The binder covered a largely hydrophobic patch of β-strands and adjoining loops on a Thoeris anti-defense 2-like domain-containing protein from Bacilli. All structures and binding changes described here were computed rather than measured.

Target sequence: MNIREAIDIALPKGKAITRKEWQKEERMLWIIPTNTSACMILLSNREPVERKLLLGWQPTAEDLQADDWVTY

Starting binder, a 116-residue nanobody: QVQLVESGGGLVRTGGSLRLSCAASGSTSSMKVTKWYRQAPGLQREWIATIYNEHFPLYASSVEGRFTGSRENEETVYLYLNNLEPEDTAVYYCEVLVIAELRFYWGQGTQVTVSS

Folding the sequences together gives this model.
Amino acid sequence: MNIREAIDIALPKGKAITRKEWQKEERMLWIIPTNTSACMILLSNREPVERKLLLGWQPTAEDLQADDWVTY
Amino acid sequence: QVQLVESGGGLVRTGGSLRLSCAASGSTSSMKVTKWYRQAPGLQREWIATIYNEHFPLYASSVEGRFTGSRENEETVYLYLNNLEPEDTAVYYCEVLVIAELRFYWGQGTQVTVSS
């Protein structure tokens, strides 16, 4: 699904969203959509400790255009 | 005002188990990200787990397979420590992000001591 459809499902349930492409590799990235000034919160397995949680994650244009979004 | 309390530490023998808890009271939000850290004397603080929901325990390689995190409810997260070794001796801390507030809270820590 696209990012809008994924957010529509995840936001009311407090779920995360991710891309299938991210999960194929050991990248293990997830996004928590929020109605806060942080907008999107990134959770990561592979980043250094100080970046395993990032407030205000910024999607790339490619991420916004992707159709491989799923809820988690 | 959110209050964050770790508990469940203690003294155990090698091969023993403990259950740590991280209780965040006073929050009206159900959405929290809990991270567990530990710090042994003279060493830097080490991240060991991140817990968000039932699909989302992430573990450091040093503890994967031995430690298990789970969310009990809106307030409380557990960290189960199994097959403890003397090198697991540390003060264990939780850090909680309360998403609705965009604020981080820390507890005072709970001591875990593993004897041979």

Residues are numbered sequentially along each chain, without an antibody numbering scheme. Initially, the binder's CDR2 lay over target Trp30, Leu43 and Tyr72, while CDR3 reached target Ile32, Ile41, Leu53 and the loop from Thr34 to Ala38. CDR1 and framework Trp47 also made contact. Each mutant was built on and compared with the template, the best design up to that point. All changes were in the binder.

## Mutant 1: L58I

The L58I mutant was predicted to bind about as well as the template. In CDR2, Leu58 had packed against target Trp30, Ser44 and Asn45. Isoleucine, of equal size but branched nearer the backbone, kept Trp30 and Asn45 and lost Ser44, apparently at little cost. The template was retained.

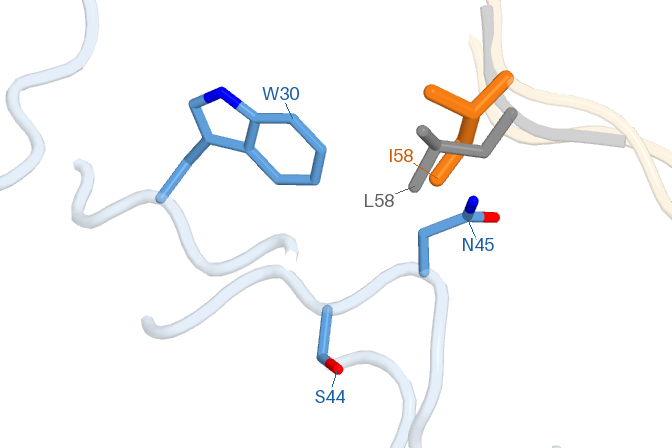
L58I beside target Trp30, Ser44 and Asn45, with the old side chain gray, the new one orange and target residues blue. Each close-up shows one of several predicted models, with close polar atoms joined by dashes; some don't hold up in repeat predictions, and the text doesn't count them.

## Mutant 2: Y52V

Y52V was expected to weaken the complex and was not kept. Tyr52, in CDR2, had hydrogen-bonded to the backbone of target Gly14 and packed against target Ile32 and Leu43. The mutant could not be placed reliably, but valine is short and has no hydroxyl, so it probably could not replace these interactions.

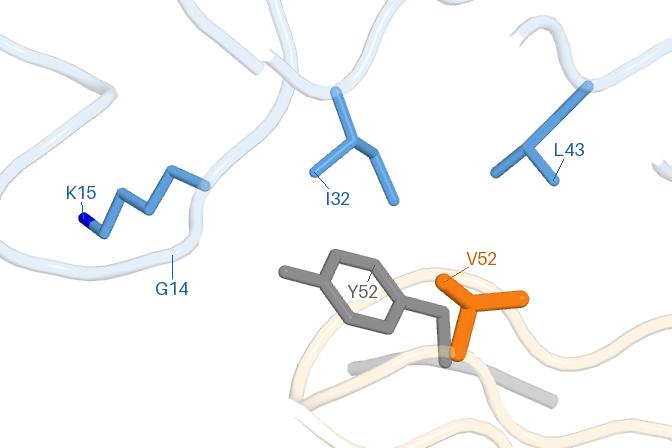
Y52V with target Gly14, Lys15, Ile32 and Leu43.

## Mutant 3: Y52L, L102T, F104V

Together, Y52L, L102T and F104V made the binder far inferior to the template in predicted binding. Besides removing the Tyr52 hydroxyl, they shrank two CDR3 residues: Leu102, which had rested on target Thr36, Ser37 and Ala38, and Phe104, which had covered target Leu53. No dependable binding geometry emerged, and the loss could not be assigned to any one change.

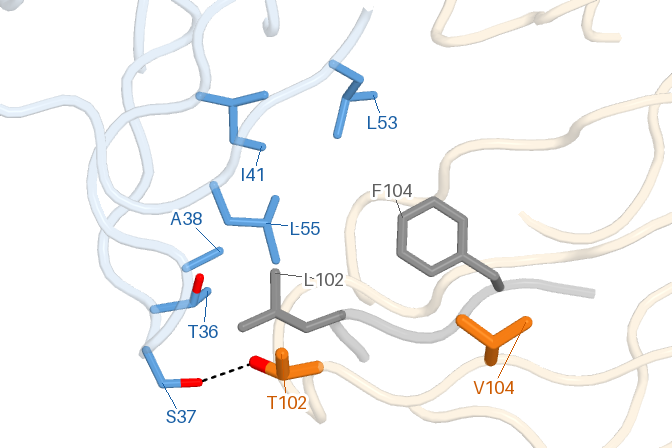
L102T and F104V near target Thr36, Ser37, Ala38 and Leu53.

## Mutant 4: K35F, Y52H, L58S

When introduced together, K35F, Y52H and L58S severely impaired modelled binding. Lys35, in CDR1, had only grazed target Val49 and Leu53. Histidine is shorter than the tyrosine that had reached target Gly14, and serine offers little nonpolar surface to target Trp30. Any of these changes might have contributed, as the new contacts were unresolved.

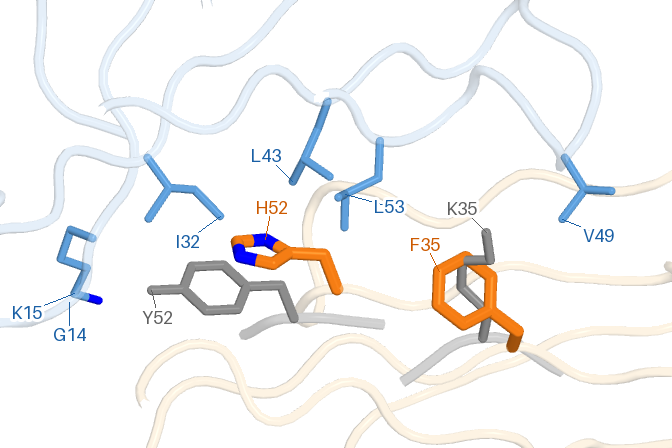
Y52H and K35F with target Gly14, Ile32, Leu43, Val49 and Leu53.

## Mutant 5: F56I, L97Y, I99L

The mutant combining F56I, L97Y and I99L was a far worse predicted binder than the template. In CDR2, Phe56 had contacted target Trp30 and Tyr72. In CDR3, Leu97 had met target Leu53, and Ile99 had nestled against target Ile32, Thr34 and Ile41. The replacements were all largely hydrophobic, suggesting that shape also mattered, although the mutant's placement was uncertain and no change was isolated.

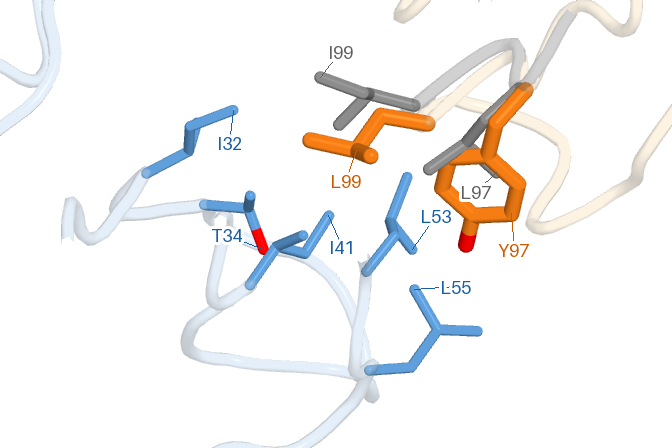
I99L and L97Y overlaid on the template's pose, near target Ile32, Thr34, Ile41 and Leu53.

## Mutant 6: L58T, I99R, L102F

L58T, I99R and L102F were jointly expected to weaken the complex greatly. They put a smaller, polar residue at the contact with target Trp30, a positive charge by target Ile32 and Ile41, and a bulky ring by target Thr36 to Ala38. Each was a plausible liability, but the model offered no trustworthy arrangement from which to judge them.

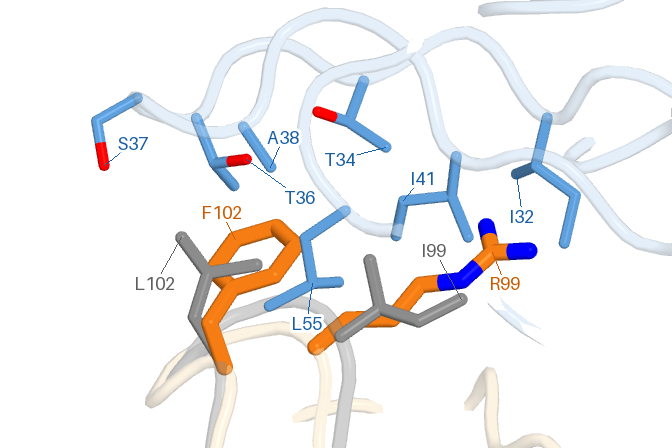
I99R and L102F superimposed on the template's pose, with target Ile32, Ile41 and Thr36 to Ala38.

## Mutant 7: I99D

In predicted binding, I99D left the binder far below the template. Ile99 had supplied a nonpolar partner for target Ile32 and Ile41. Aspartate's contacts could not be established, but a carboxylate there would probably have to shed water without gaining a compensating charge.

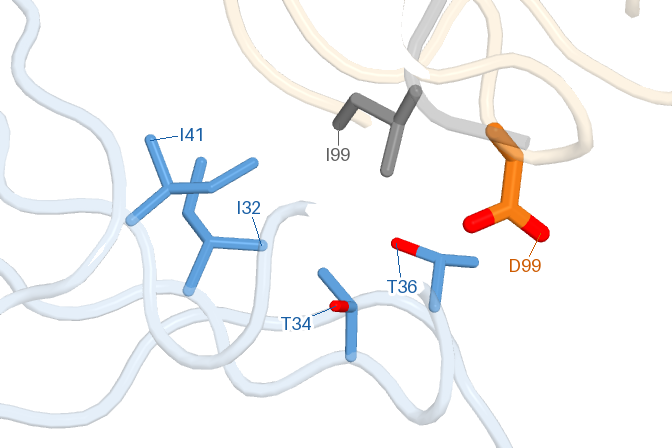
I99D with target Ile32, Thr34, Thr36 and Ile41.

## Mutant 8: Y52I

Introducing Y52I sharply impaired computed binding. Like valine, isoleucine is hydrophobic but lacks both the ring that had lain against target Ile32 and Leu43 and a hydroxyl for target Gly14. Neither mutant was placed with confidence, so the contacts did not explain why isoleucine fared worse.

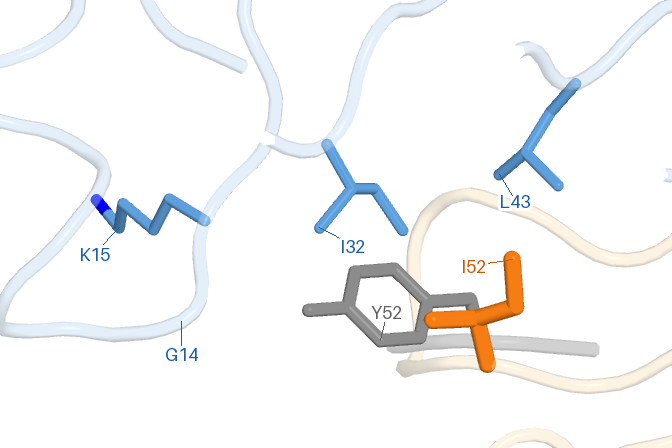
Y52I beside target Gly14, Lys15, Ile32 and Leu43.

## Mutant 9: L102F

The L102F mutant was predicted to bind far worse than the template, so this change from mutant 6 was damaging even alone. Leu102 had leaned on the small target residues Thr36, Ser37 and Ala38. A rigid ring may have been too large for that loop, though no reliable structure confirmed a clash.

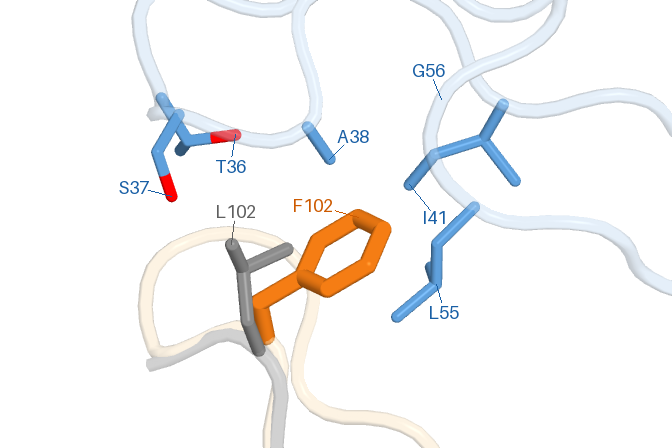
L102F laid onto the template's pose, near target Thr36, Ser37, Ala38 and Ile41.

## Mutant 10: I99F

I99F was expected to destabilize the complex substantially, and the mutant's orientation remained undetermined. Phenylalanine preserved the nonpolar character of Ile99 but added bulk. Taken with I99D, this suggested that the site formed by target Ile32, Thr34 and Ile41 required a side chain both hydrophobic and compact.

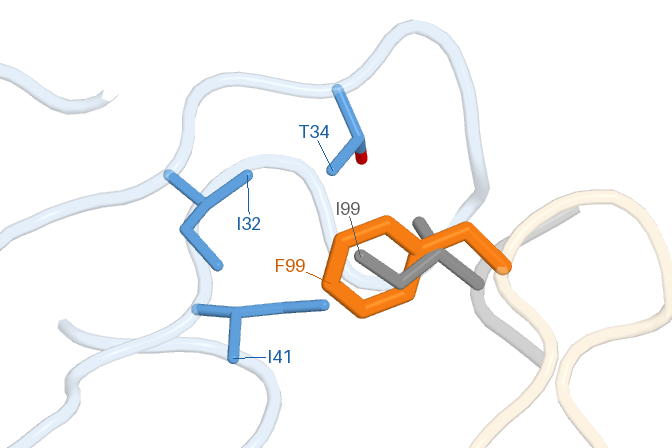
I99F overlaid on the template's pose, with target Ile32, Thr34 and Ile41.

## Mutant 11: F56V

F56V made the binder inferior to the template in modelled binding. Phe56 had packed against the rings of target Trp30 and Tyr72. Valine, short and branched close to the backbone, may have lacked the reach to engage them, but its contacts could not be assigned.

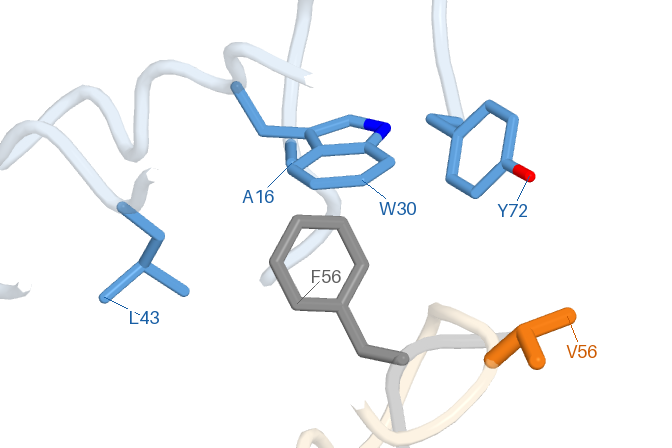
F56V superimposed on the template's pose, near target Trp30, Leu43 and Tyr72.

## Mutant 12: Y52E

When placed in the binder, Y52E greatly reduced predicted binding. Glutamate can accept hydrogen bonds but, when charged, cannot donate one as tyrosine does, and it would poorly suit target Ile32 and Leu43. These explanations remained inferences, since no convincing complex was obtained.

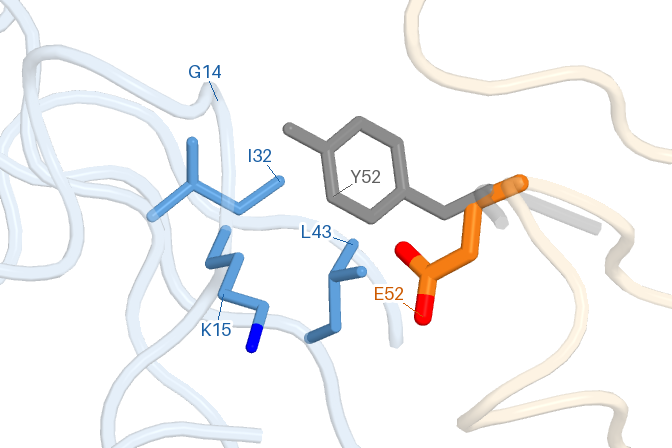
Y52E laid onto the template's pose, with target Gly14, Lys15, Ile32 and Leu43.

## Mutant 13: K35W

The K35W mutant was a worse predicted binder than the template. Lys35 had made only marginal contact with target Val49 and Leu53, so little direct packing was at stake. The large indole may instead have crowded its neighbours, although its position was not resolved. The starting design remained the template.

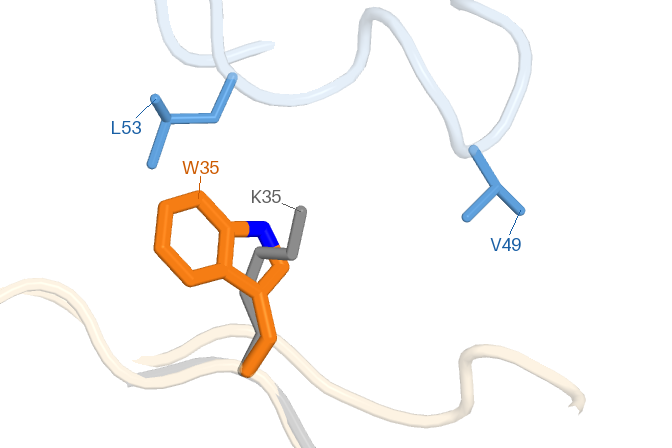
K35W overlaid on the template's pose, beside target Val49 and Leu53.

## Mutant 14: F56L

F56L was expected to strengthen the complex greatly, and this mutant became the template. Leu56 kept the contact with target Trp30 and gave up that with target Tyr72. Meanwhile, binder Asn53 gained a hydrogen bond to the backbone of Tyr72, and binder Met31 lost contact with target Gly14.

Leucine is slimmer than phenylalanine but longer than valine, so it may have let CDR2 settle into the new hydrogen bond while still reaching Trp30.

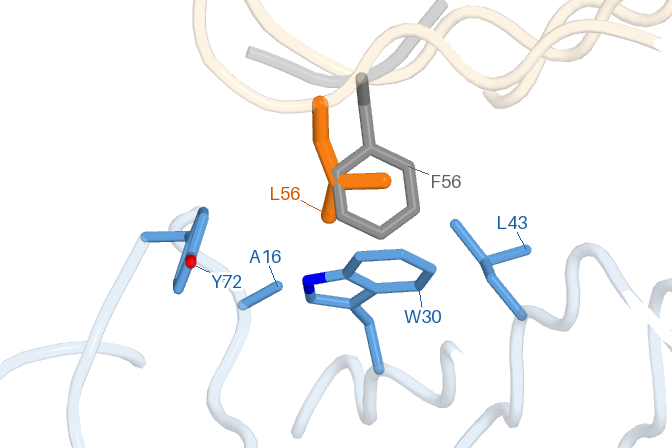
F56L with target Ala16, Trp30, Leu43 and Tyr72.

## Mutant 15: Y52W

In predicted binding, Y52W made the binder far inferior to the new template. There, Tyr52 had retained its hydrogen bond to target Gly14 while packing on target Gly14, Lys15, Ala16 and Ile32. Tryptophan, which could not be positioned reliably, is broader and carries its donor elsewhere. Aromatic character alone thus seemed insufficient.

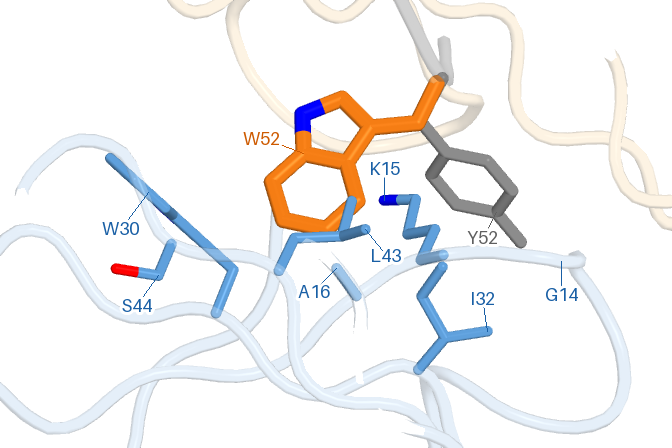
Y52W superimposed on the template's pose, near target Gly14, Lys15, Ala16 and Ile32.

## Mutant 16: L58V

Introducing L58V severely impaired modelled binding and left the mode of association unclear. Leu58 had contacted target Trp30 and Asn45 in the template. Because isoleucine had been tolerated, albeit in the earlier template, valine's shorter reach was a likelier cause than its branching.

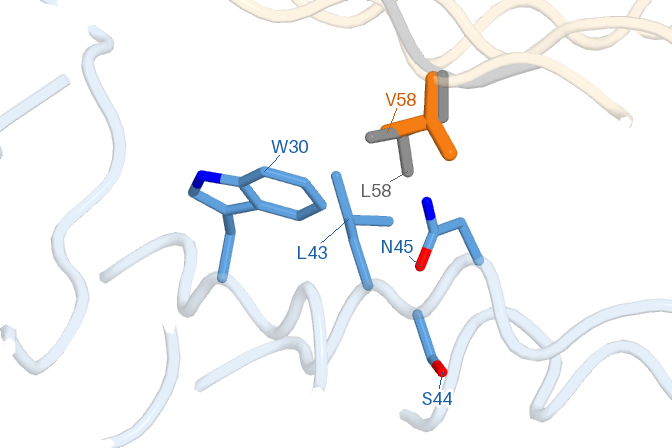
L58V with target Trp30, Leu43, Ser44 and Asn45.

## Mutant 17: Y52R, L56F, I99T

The mutant carrying Y52R, L56F and I99T was predicted to bind far worse than the template. L56F reversed the earlier favorable change beside target Trp30, while arginine and threonine brought charge and polarity to the contacts with target Ile32. Their separate effects were unknown, as were the new contacts, and the F56L template was retained.

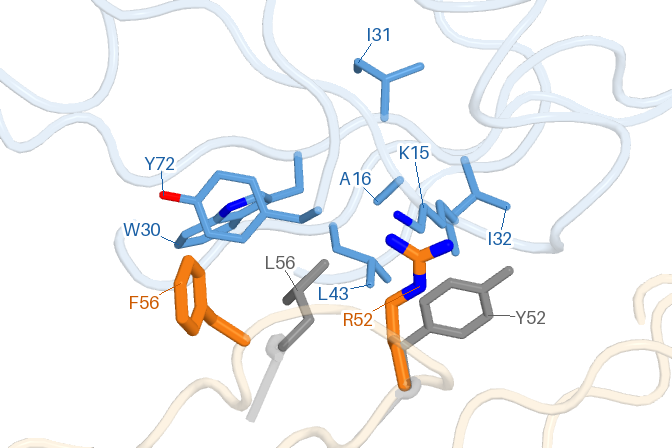
Y52R and L56F laid onto the template's pose, with target Lys15, Trp30, Ile32 and Tyr72.

## Mutant 18: T50Q, L58F, L102V

T50Q, L58F and L102V together were expected to strengthen the complex greatly, and all were kept. In CDR2, Thr50 had scarcely reached target Leu43, whereas the longer Gln50 hydrogen-bonded to the backbone of target Lys52. Phe58 preserved the contacts with target Trp30 and Asn45 and extended to Leu43 and Ser44. Val102 stayed on target Thr36 and Ala38 but left Ser37. Elsewhere, binder Met31 regained target Gly14, and binder Val33 lost target Leu43.

The added hydrogen bond and broader packing were plausible sources of the gain, but none of these changes was tested alone.

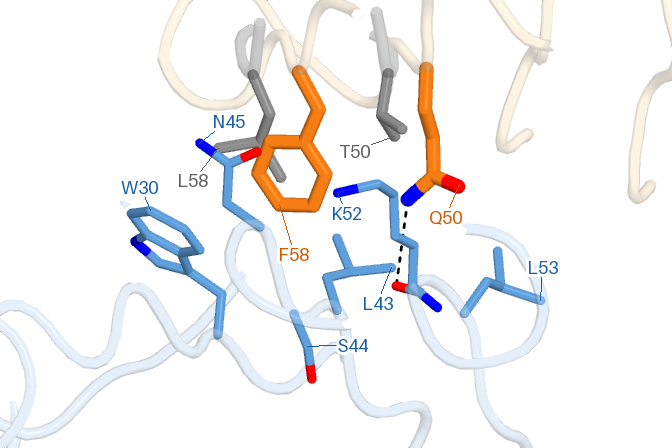
L58F and T50Q with target Trp30, Leu43, Ser44, Asn45 and Lys52.

## Final design and target preferences

Mutant 18 was the best design overall, carrying T50Q, F56L, L58F and L102V. Its interface was modelled with confidence, and it was predicted to bind far better than the starting nanobody.

Final sequence: QVQLVESGGGLVRTGGSLRLSCAASGSTSSMKVTKWYRQAPGLQREWIAQIYNEHLPFYASSVEGRFTGSRENEETVYLYLNNLEPEDTAVYYCEVLVIAEVRFYWGQGTQVTVSS

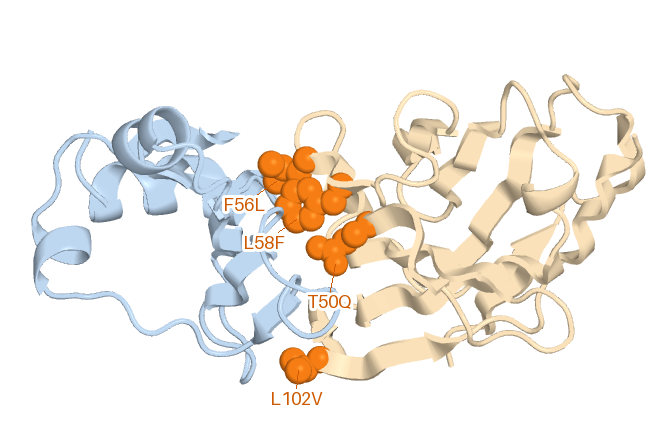
The final complex, with the target pale blue, the binder pale orange and the side chains that differ from the start as orange spheres.

The predictions favored closely fitted hydrophobic side chains combined with hydrogen bonds to the target's backbone. In the final design, those bonds came from binder Tyr52 to target Gly14, binder Asn53 to target Tyr72, and binder Gln50 to target Lys52. Every replacement of Tyr52 tested alone lowered predicted binding, whether aliphatic, acidic or aromatic.

Against target Trp30, leucine was preferred at binder position 56 over phenylalanine or valine. Position 58 appeared to need a hydrophobic residue at least as large as leucine or isoleucine, with phenylalanine present in the best combination. In CDR3, the predictions favored isoleucine at 99 against target Ile32 and Ile41, and a modest aliphatic residue, leucine or valine, at 102. Binder Val33, Lys35, Leu97 and Phe104 covered target Leu53, although their individual importance was largely untested.

The predictions argued against replacing Tyr52, shortening position 56 or 58 to valine, placing an acidic residue at 99, and introducing bulky aromatic side chains at 35, 99 or 102.